The target is a Tat (twin-arginine translocation) pathway signal sequence domain protein from Burkholderiales.

Target sequence: MSPRRHPIRAAGLAAAMLLASGMAGAVAPSTFGSVVGNAVLCIDQIDNKYFYSYLTTSFGPAYKHEGGAYWFKADTTLWGATIDDVIVSDDSSPLTFVGLVADTTPEKLDNAIVAVSGMHYVKQDASAFPLRESLPGSKIVYFRDKAKVFCARYKPLPPPGAR

Starting binder sequence: MTEEEMLEAFDDFPENKPLFKSMMKGLKEQVKEYLKKYGDTDEAKKLFEKYKKKIFDFLLGFLNK

In silico complex, binder last:
């Protein structure tokens, strides 16, 4: 009984080696934290065509395209939480954005992001569901029993007479 | 629709109200910058109403479905 892993049978060096060689499941791309995570934190630029291609290659085709956004199923882990979905804007959206649906609470997600990055979120209201916003503009919101965290920026408004 | 009417559409989803208010504030800042740069009050009003509707529609889709 060795719980450190998975863990778990009669205990030997051979059991550990077999567990290591059995890791053929869905593992996050090694770049997911830096590519998607930094953009979601509003500390990197958001290139929605790049993200669309990256997510398609990483997780397969978007399962939904509506409301100016592509939705990807992304069974991966970031900031100590399972990531259920990644959402990225399309060219028709008035916003350039990338976001995650995380299987955790806004409070736990905030704490985990602080622990990893040092980035702090500030509650913007005293409601039962306060919006959390960081200095660069990243937002954490409640979504049922989960959280969404995202970065969204307005595209420049068209000049007079354009359109 | 007015901003107040849009907020009332989230009465069944109150967790969306703070985000809607935050996004409206951001749009208002964008429109202020537009006015400084171009001085076109009529076009700024049109853009505000158009983008207010787009933000509302985005939030309805993003958080309800």
């Amino acid at each position: 009984m060795s719980p450190r892993r998975h863990p778990i049978r009669a205990a030997g060096l051979a059991a550990a080696m077999l567990l290591a060689s059995g890791m053929a499941g869905a593992v996050a791309p090694s770049t997911f934290g830096s590519v998607v995570g930094n953009a979601v934190l509003c500390i990197d630029q958001i290139d929605n065509k790049y993200f669309y291609s990256y997510l398609t290659t990483s997780f397969g085709p978007a399962y939904k395209h509506e409301g100016g956004a592509y939705w990807f199923k992304a069974d991966t882990t970031l900031w100590g939480a399972t990531i259920d979905d990644v959402i990225v804007s399309d060219d028709s959206s008035p916003l350039t954005f990338v976001g995650l649906v995380a299987d955790t609470t806004p409070e736990k997600l905030d704490n985990a992001i602080v622990a990893v990055s040092g980035m702090h979120y500030v509650k913007q209201d005293a409601s039962a569901f306060p919006l959390r916003e960081s200095l660069p503009g990243s937002k954490i919101v409640y979504f049922r029993d989960k959280a969404k965290v995202f970065c969204a920026r307005y595209k420049p408004l068209p000049p007079p007479g354009a359109r | 629709m007015t901003e107040e009417e849009m907020l009332e559409a989230f009465d069944d989803f109150p967790e969306n109200k703070p985000l809607f208010k935050s996004m409206m504030k951001g749009l208002k800042e964008q429109v202020k910058e537009y006015l400084k740069k171009y001085g076109d009050t009529d076009e700024a009003k049109k853009l505000f109403e158009k983008y207010k509707k787009k933000i509302f529609d985005f939030l309805l889709g993003f958080l309800n479905k």

Every structure described here, and every gain, loss or lack of change, is computed rather than measured.

## Step 1: Pro14 and Leu47

What happens on changing the binder's proline 14 to isoleucine and leucine 47 to phenylalanine?

Prediction: The pair is tolerated, with no clear change, so the starting sequence remains the working design. Ile14, in the binder's second helix, gives up proline's contact with target Phe129. Phe47, in its third helix, lies against target Leu157 and Pro158 as leucine did, suggesting room for a larger nonpolar group.

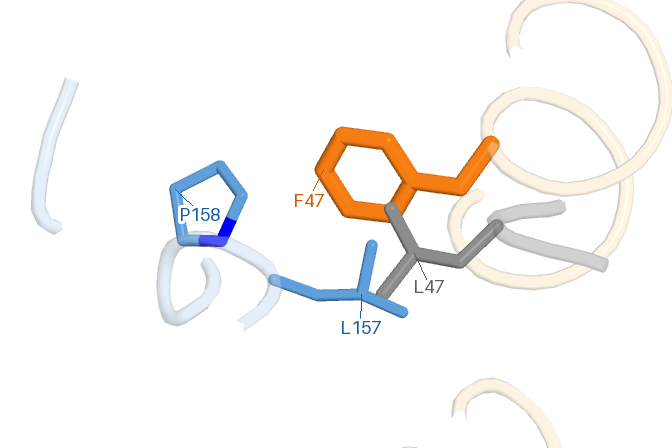
Leucine 47 to phenylalanine, with the old side chain gray, the new one orange, and target Leu157 and Pro158 blue. Here and below, any dashes link polar atoms that lie close in one sampled model; only those that persist from model to model count as bonds in the text.

## Step 2: Leu19 and Lys50

How does the binder fare with leucine 19 to aspartate and lysine 50 to tyrosine?

Prediction: It is far less likely to bind, by the model. Leu19, in the second helix, nestles against target Lys139, Val141 and Phe150, whereas aspartate rests only on target Leu131. Binder position 50 goes from no lasting contact to grazing target Ser92. Placing a charge against a largely nonpolar patch is the probable cost, and neither substitution is kept.

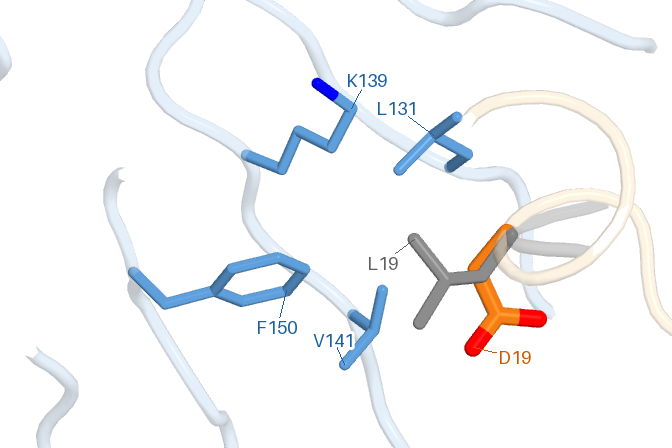
Leucine 19 to aspartate, with target Leu131, Lys139, Val141 and Phe150.

## Step 3: Gly61 and Lys65

Near the binder's C-terminus, what follows from glycine 61 to phenylalanine and lysine 65 to aspartate?

Prediction: The pair is predicted to be advantageous and enters the working design. Phe61 reaches target Gly67, where glycine had no stable partner. Asp65 forms a salt bridge with target Lys64, replacing a backbone hydrogen bond. Farther away, binder Gln30 and Glu43 gain hydrogen bonds to the target backbone at Lys155 and Gly161. Added packing and complementary charge may both contribute.

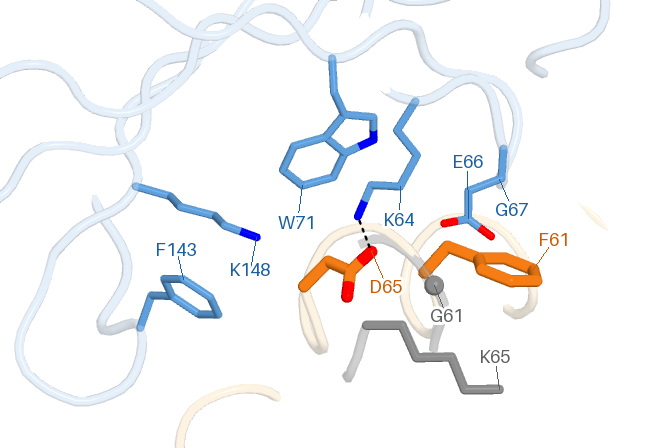
Lysine 65 to aspartate and glycine 61 to phenylalanine, near target Lys64, Glu66, Gly67 and Trp71.

## Step 4: Leu19 and Leu47

What is the effect of leucine 19 to tryptophan with leucine 47 to isoleucine?

Prediction: Binding becomes much less likely in the model, and both are discarded. Trp19 meets target Leu131 in place of Lys139, Val141 and Phe150, while Ile47 only skims target Leu157 and Pro158. Both new side chains are hydrophobic, so the trouble is probably shape, at one site or both.

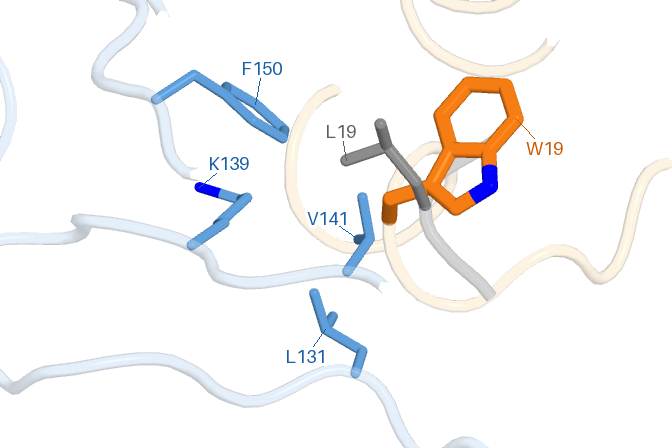
Leucine 19 to tryptophan, beside target Leu131, Lys139, Val141 and Phe150.

## Step 5: Pro18 and Phe62

What comes of changing proline 18 to methionine and phenylalanine 62 to arginine?

Prediction: This is expected to be severely damaging and is not retained. In the working design, Pro18 touches target Asp125, and Phe62 sits among target Ile87, Phe97, Lys148 and Phe150. The altered binder cannot be placed reliably, so its contacts are unknown. A charged arginine plausibly suits the ring's greasy site poorly.

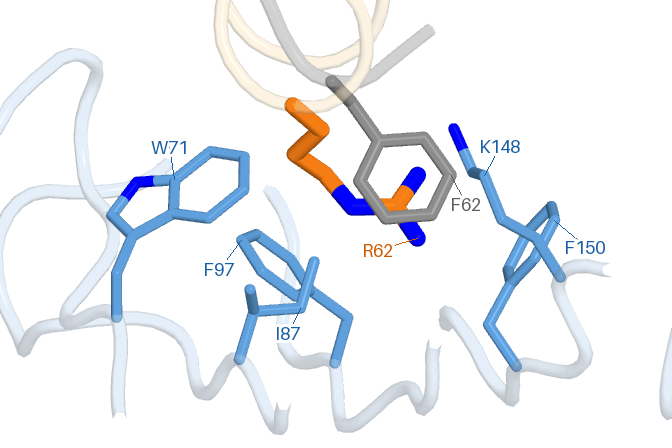
Phenylalanine 62 to arginine, with target Trp71, Ile87, Phe97, Lys148 and Phe150.

## Step 6: Phe61 and Asp65

How do phenylalanine 61 to glycine and aspartate 65 to proline affect the binder?

Prediction: They make it less likely to bind, by the model, so Phe61 and Asp65 stay. Glycine loses the ring's contact with target Gly67, and proline trades the salt bridge to target Lys64 for packing against target Phe143. That new contact apparently cannot repay the losses.

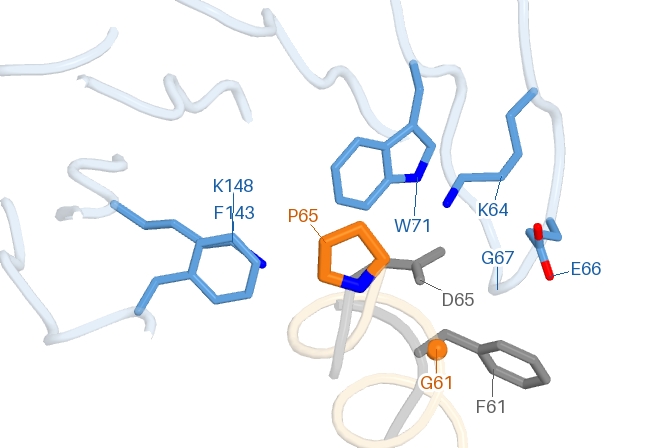
Aspartate 65 to proline and phenylalanine 61 to glycine, near target Lys64, Gly67, Trp71 and Phe143.

## Step 7: Glu43 and Lys54

In the third helix, what do glutamate 43 to asparagine and lysine 54 to arginine do?

Prediction: They are predicted to be damaging and are left out. Glu43 rests on target Pro160 and hydrogen bonds to the backbone of target Gly161; the shorter asparagine loses that bond and only brushes the nearby prolines. Arg54 contacts target Pro94 as lysine did, making lost reach at position 43 the likelier explanation.

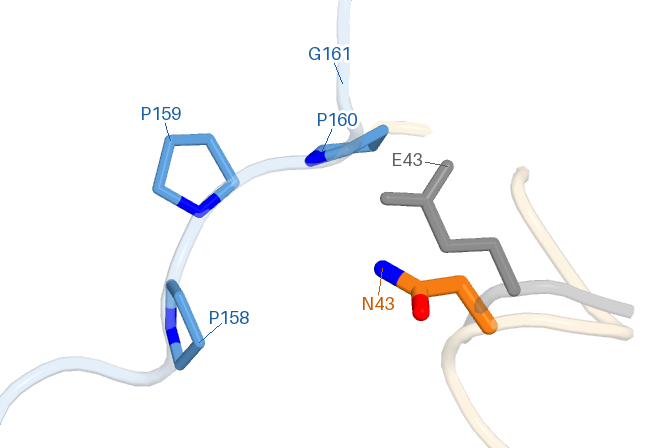
Glutamate 43 to asparagine, along target Pro158, Pro159, Pro160 and Gly161.

## Step 8: Gly26 and Gln30

What if the second helix takes glycine 26 to leucine and glutamine 30 to tyrosine?

Prediction: By the model, this binder is less likely to bind, and it is set aside. Leu26, like glycine, hardly engages target Tyr154. Tyr30 gives up glutamine's packing on that ring, though it lies against target Leu157 and hydrogen bonds to the backbone there and at Lys155. Binder Glu15 also loses target Phe129. These mixed changes do not clearly explain the result.

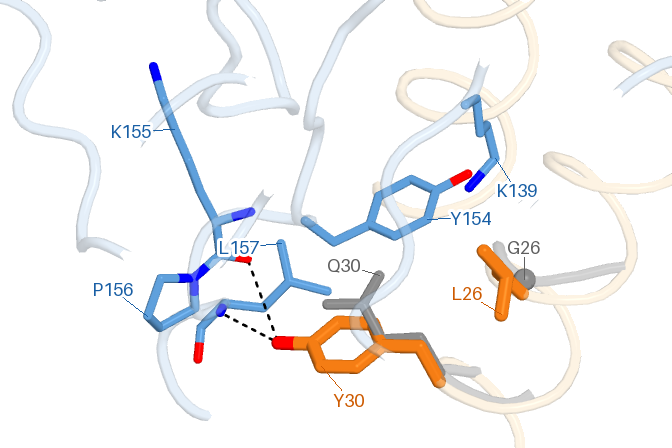
Glutamine 30 to tyrosine and glycine 26 to leucine, with target Lys139, Tyr154, Lys155 and Leu157.

## Step 9: Lys54 and Phe62

What results from lysine 54 to leucine together with phenylalanine 62 to alanine?

Prediction: The computed effect is damaging, and the working design stands. Leu54 preserves the contact with target Pro94. Ala62, however, loses target Phe97 and Phe150 and scarcely reaches Ile87 or Lys148. A methyl group probably leaves empty much of the space the ring fills.

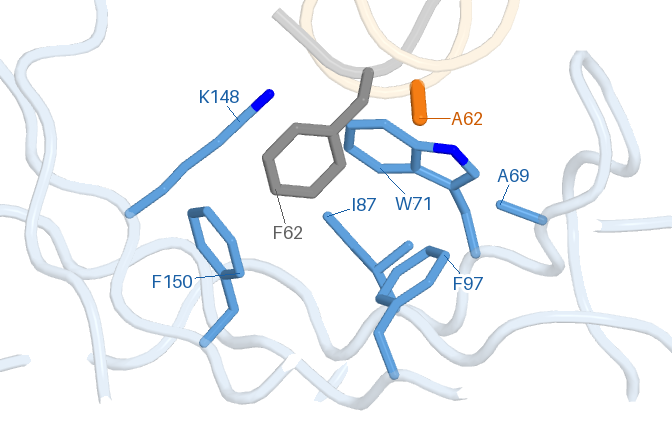
Phenylalanine 62 to alanine, among target Ile87, Phe97, Lys148 and Phe150.

## Step 10: Gly26 and Leu47

How does the design respond to glycine 26 to valine and leucine 47 to valine?

Prediction: It is more likely to bind, by the model, and both valines are carried forward. Val26 settles against target Tyr154, which glycine only grazed. Val47 keeps target Pro158 but releases Leu157, which binder Phe48 now contacts. A compact side chain at position 26 may fill a gap, although the two substitutions are not tested apart.

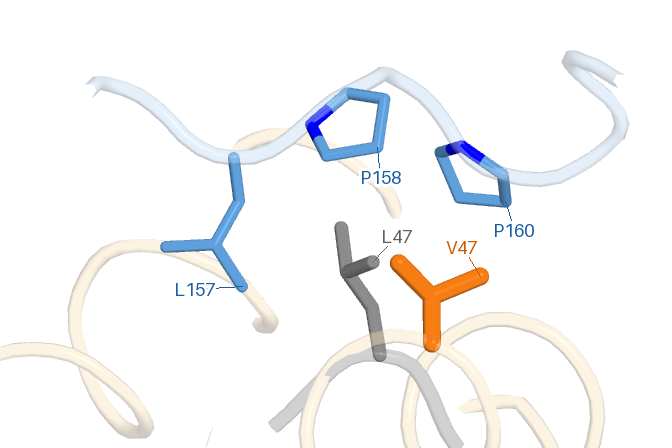
Leucine 47 to valine, beside target Leu157, Pro158 and Pro160.

## Step 11: Leu19 and Ala44

What happens when leucine 19 to aspartate accompanies alanine 44 to threonine?

Prediction: The combination is predicted to be strongly damaging and is dropped. Thr44 touches target Pro160 as alanine did. Asp19 retains target Leu131 and Val141 but loses Lys139 and Phe150, while binder Pro14 and Glu15 part from target Phe129. A second large setback with aspartate strengthens the inference that this site disfavors its charge.

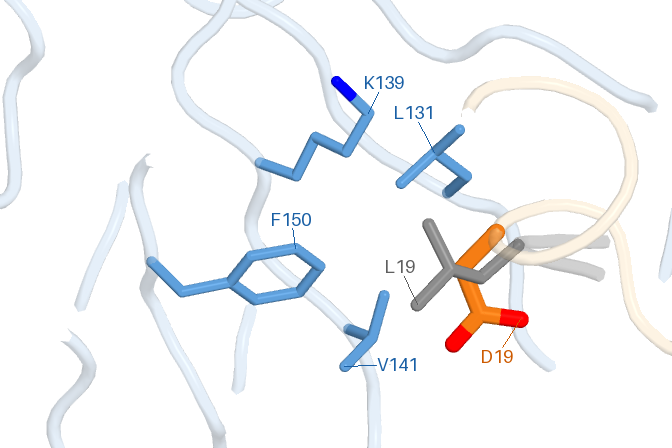
Leucine 19 to aspartate, facing target Leu131, Lys139, Val141 and Phe150.

## Step 12: Pro18 and Glu43

Where do proline 18 to alanine and glutamate 43 to lysine leave the binder?

Prediction: It is much less likely to bind, by the model, so neither is adopted. Ala18 has little of proline's contact with target Asp125, and neighboring binder Leu19 loses target Val141. Lys43 still rests on target Pro160, but its hydrogen bond shifts from the backbone of target Gly161 to Ala162. Disturbed packing, the charge reversal or both could be responsible.

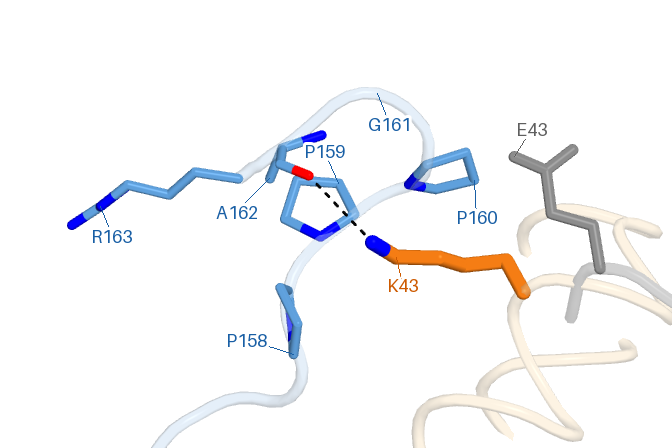
Glutamate 43 to lysine, alongside target Pro158 through Arg163.

## Step 13: Asp12 and Leu63

What is expected of aspartate 12 to arginine with leucine 63 to phenylalanine?

Prediction: Binding is about as likely as before in the model, and the working design is unchanged. Binder position 12 lies in a loop and has no persistent target contact with either charge. Leu63 lightly touches target Val141, Phe143 and Lys148, and phenylalanine only Phe143, so there seems little to lose.

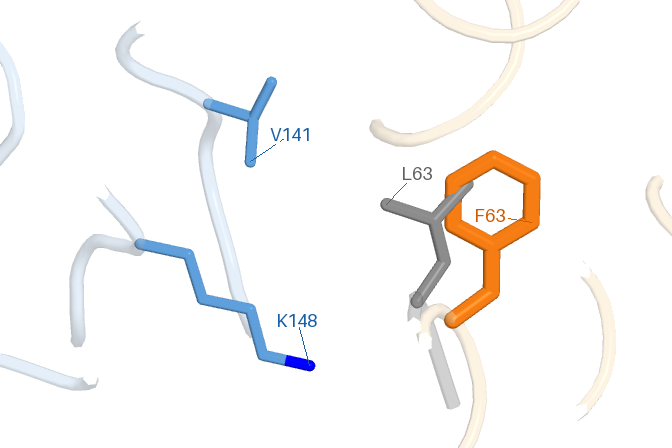
Leucine 63 to phenylalanine, near target Val141 and Lys148.

## Step 14: Asp12 and Met23

How do aspartate 12 to isoleucine and methionine 23 to alanine fare?

Prediction: They are predicted to be tolerated, with no clear gain, and are not carried forward. Ile12 stays clear of the target. Ala23 loses methionine's packing against target Leu95 and most of that against Tyr154, but binder Leu27 picks up the tyrosine, perhaps compensating.

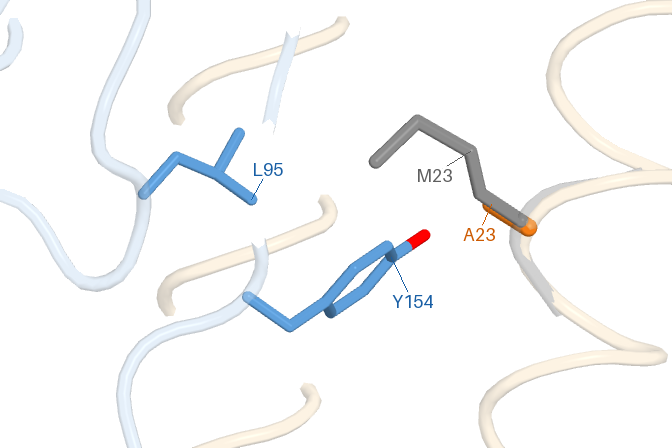
Methionine 23 to alanine, with target Leu95 and Tyr154.

## Step 15: Glu15 and Leu19

What follows from glutamate 15 to serine and leucine 19 to valine?

Prediction: The model makes this variant less likely to bind, and it is discarded. Glu15 lies against target Phe129 and Tyr142, which serine scarcely reaches. Val19 holds target Leu131 and Phe150 but loses Lys139 and Val141. Both replacements may be too short to cover their sites.

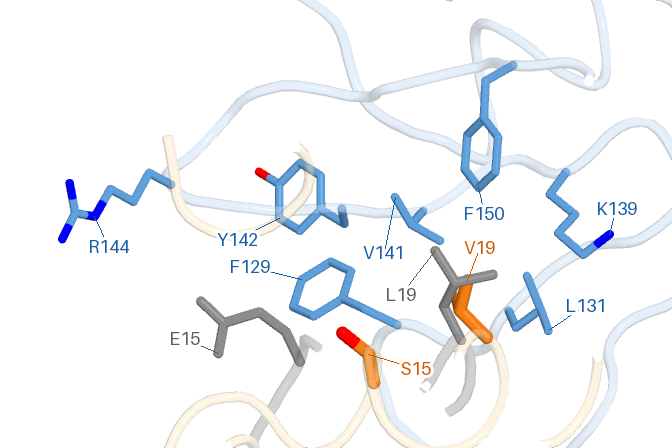
Leucine 19 to valine and glutamate 15 to serine, with target Phe129, Leu131, Lys139, Val141, Tyr142 and Phe150.

## Step 16: Glu15 and Tyr38

What do glutamate 15 to aspartate and tyrosine 38 to lysine bring?

Prediction: A heavily damaging effect is predicted, and neither is kept. Asp15 retains target Phe129 but not Tyr142. Tyr38 lies against target Pro159 and Pro160, whereas lysine merely brushes Pro160; binder Tyr34 also loses its hydrogen bond to the backbone of target Pro158. Aromatic rings stack well on prolines, so removing one plausibly loosens the hold on this loop.

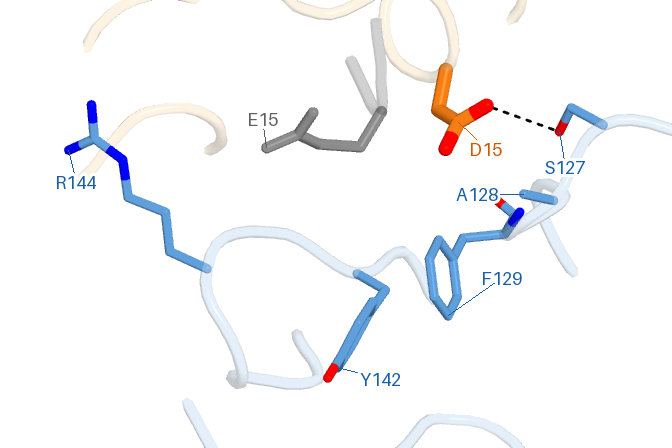
Glutamate 15 to aspartate, near target Phe129, Tyr142 and Arg144.

## Step 17: Lys17 and Tyr51

What is the effect of lysine 17 to isoleucine and tyrosine 51 to alanine?

Prediction: These substitutions are predicted to be advantageous and join the working design. Position 17 has no stable target contact before or after. Ala51 keeps target Pro94 but gives up tyrosine's packing on target Leu157 and hydrogen bond to the Lys155 backbone. Binder Gln30 takes over both, and binder Met23 regains a backbone hydrogen bond to target Tyr154. Less bulk may let the second helix settle, though an indirect contribution from Ile17 remains possible.

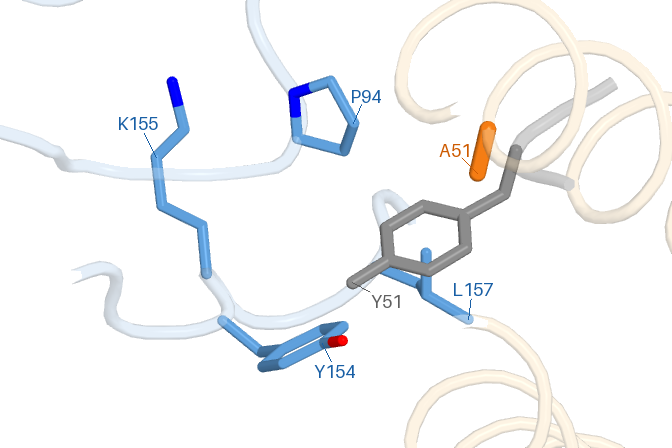
Tyrosine 51 to alanine, beside target Pro94, Tyr154, Lys155 and Leu157.

## Step 18: Val26 and Asp65

How does the binder respond to valine 26 to tyrosine and aspartate 65 to tryptophan?

Prediction: It becomes far less likely to bind, by the model, and both are dropped. Tyr26 still meets target Tyr154, but binder Gln30 loses target Lys155 and Leu157. Trp65 spreads over target Trp71, Asp85, Ile87, Val101 and Lys148 at the expense of the Lys64 salt bridge. Crowding near position 26 or the lost charge pair may outweigh the extra packing.

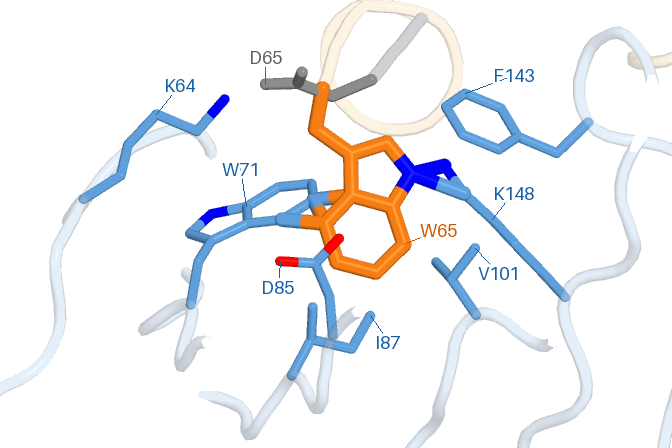
Aspartate 65 to tryptophan, among target Lys64, Trp71, Asp85, Ile87, Val101 and Lys148.

## What the predictions favor

The best design is the working design from step 17, which combines the substitutions of steps 3, 10 and 17. By the model, it is far more likely to bind than the starting binder, and its interface is predicted with confidence.

Final sequence: MTEEEMLEAFDDFPENIPLFKSMMKVLKEQVKEYLKKYGDTDEAKKVFEKAKKKIFDFLLFFLND

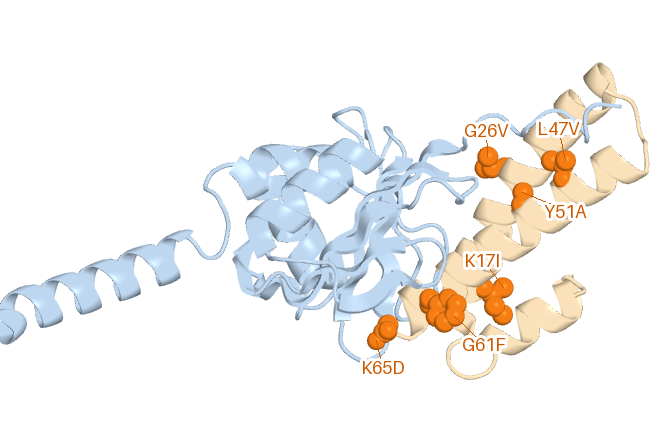
The final complex, with the target pale blue, the binder pale orange and side chains that differ from the start as orange spheres.

The predictions favor two hydrophobic anchors on the target's strands: leucine at binder position 19, against target Leu131, Lys139, Val141 and Phe150, and phenylalanine at 62, against target Ile87, Lys148 and Phe150. Binder Ile55 and Phe58 extend this nonpolar surface but are never varied. At the C-terminus, the favored pairing is Phe61 over target Glu66 and Gly67, with an acidic Asp65 opposite target Lys64.

Along target Tyr154 and the proline-rich loop that follows it, the model prefers compact nonpolar side chains at binder Val26, Val47 and Ala51. These accompany backbone-directed hydrogen bonds from binder Gln30 and Tyr34, the ring of Tyr38 against the target's prolines, and the long side chain of Glu43.

The predictions argue against aspartate, tryptophan or valine at binder position 19, arginine or alanine at 62, bulky residues at 26, shortening Glu15, and replacing Pro18, Tyr38, Glu43 or Asp65. Because every step changes two residues, each of these single-position preferences remains an inference.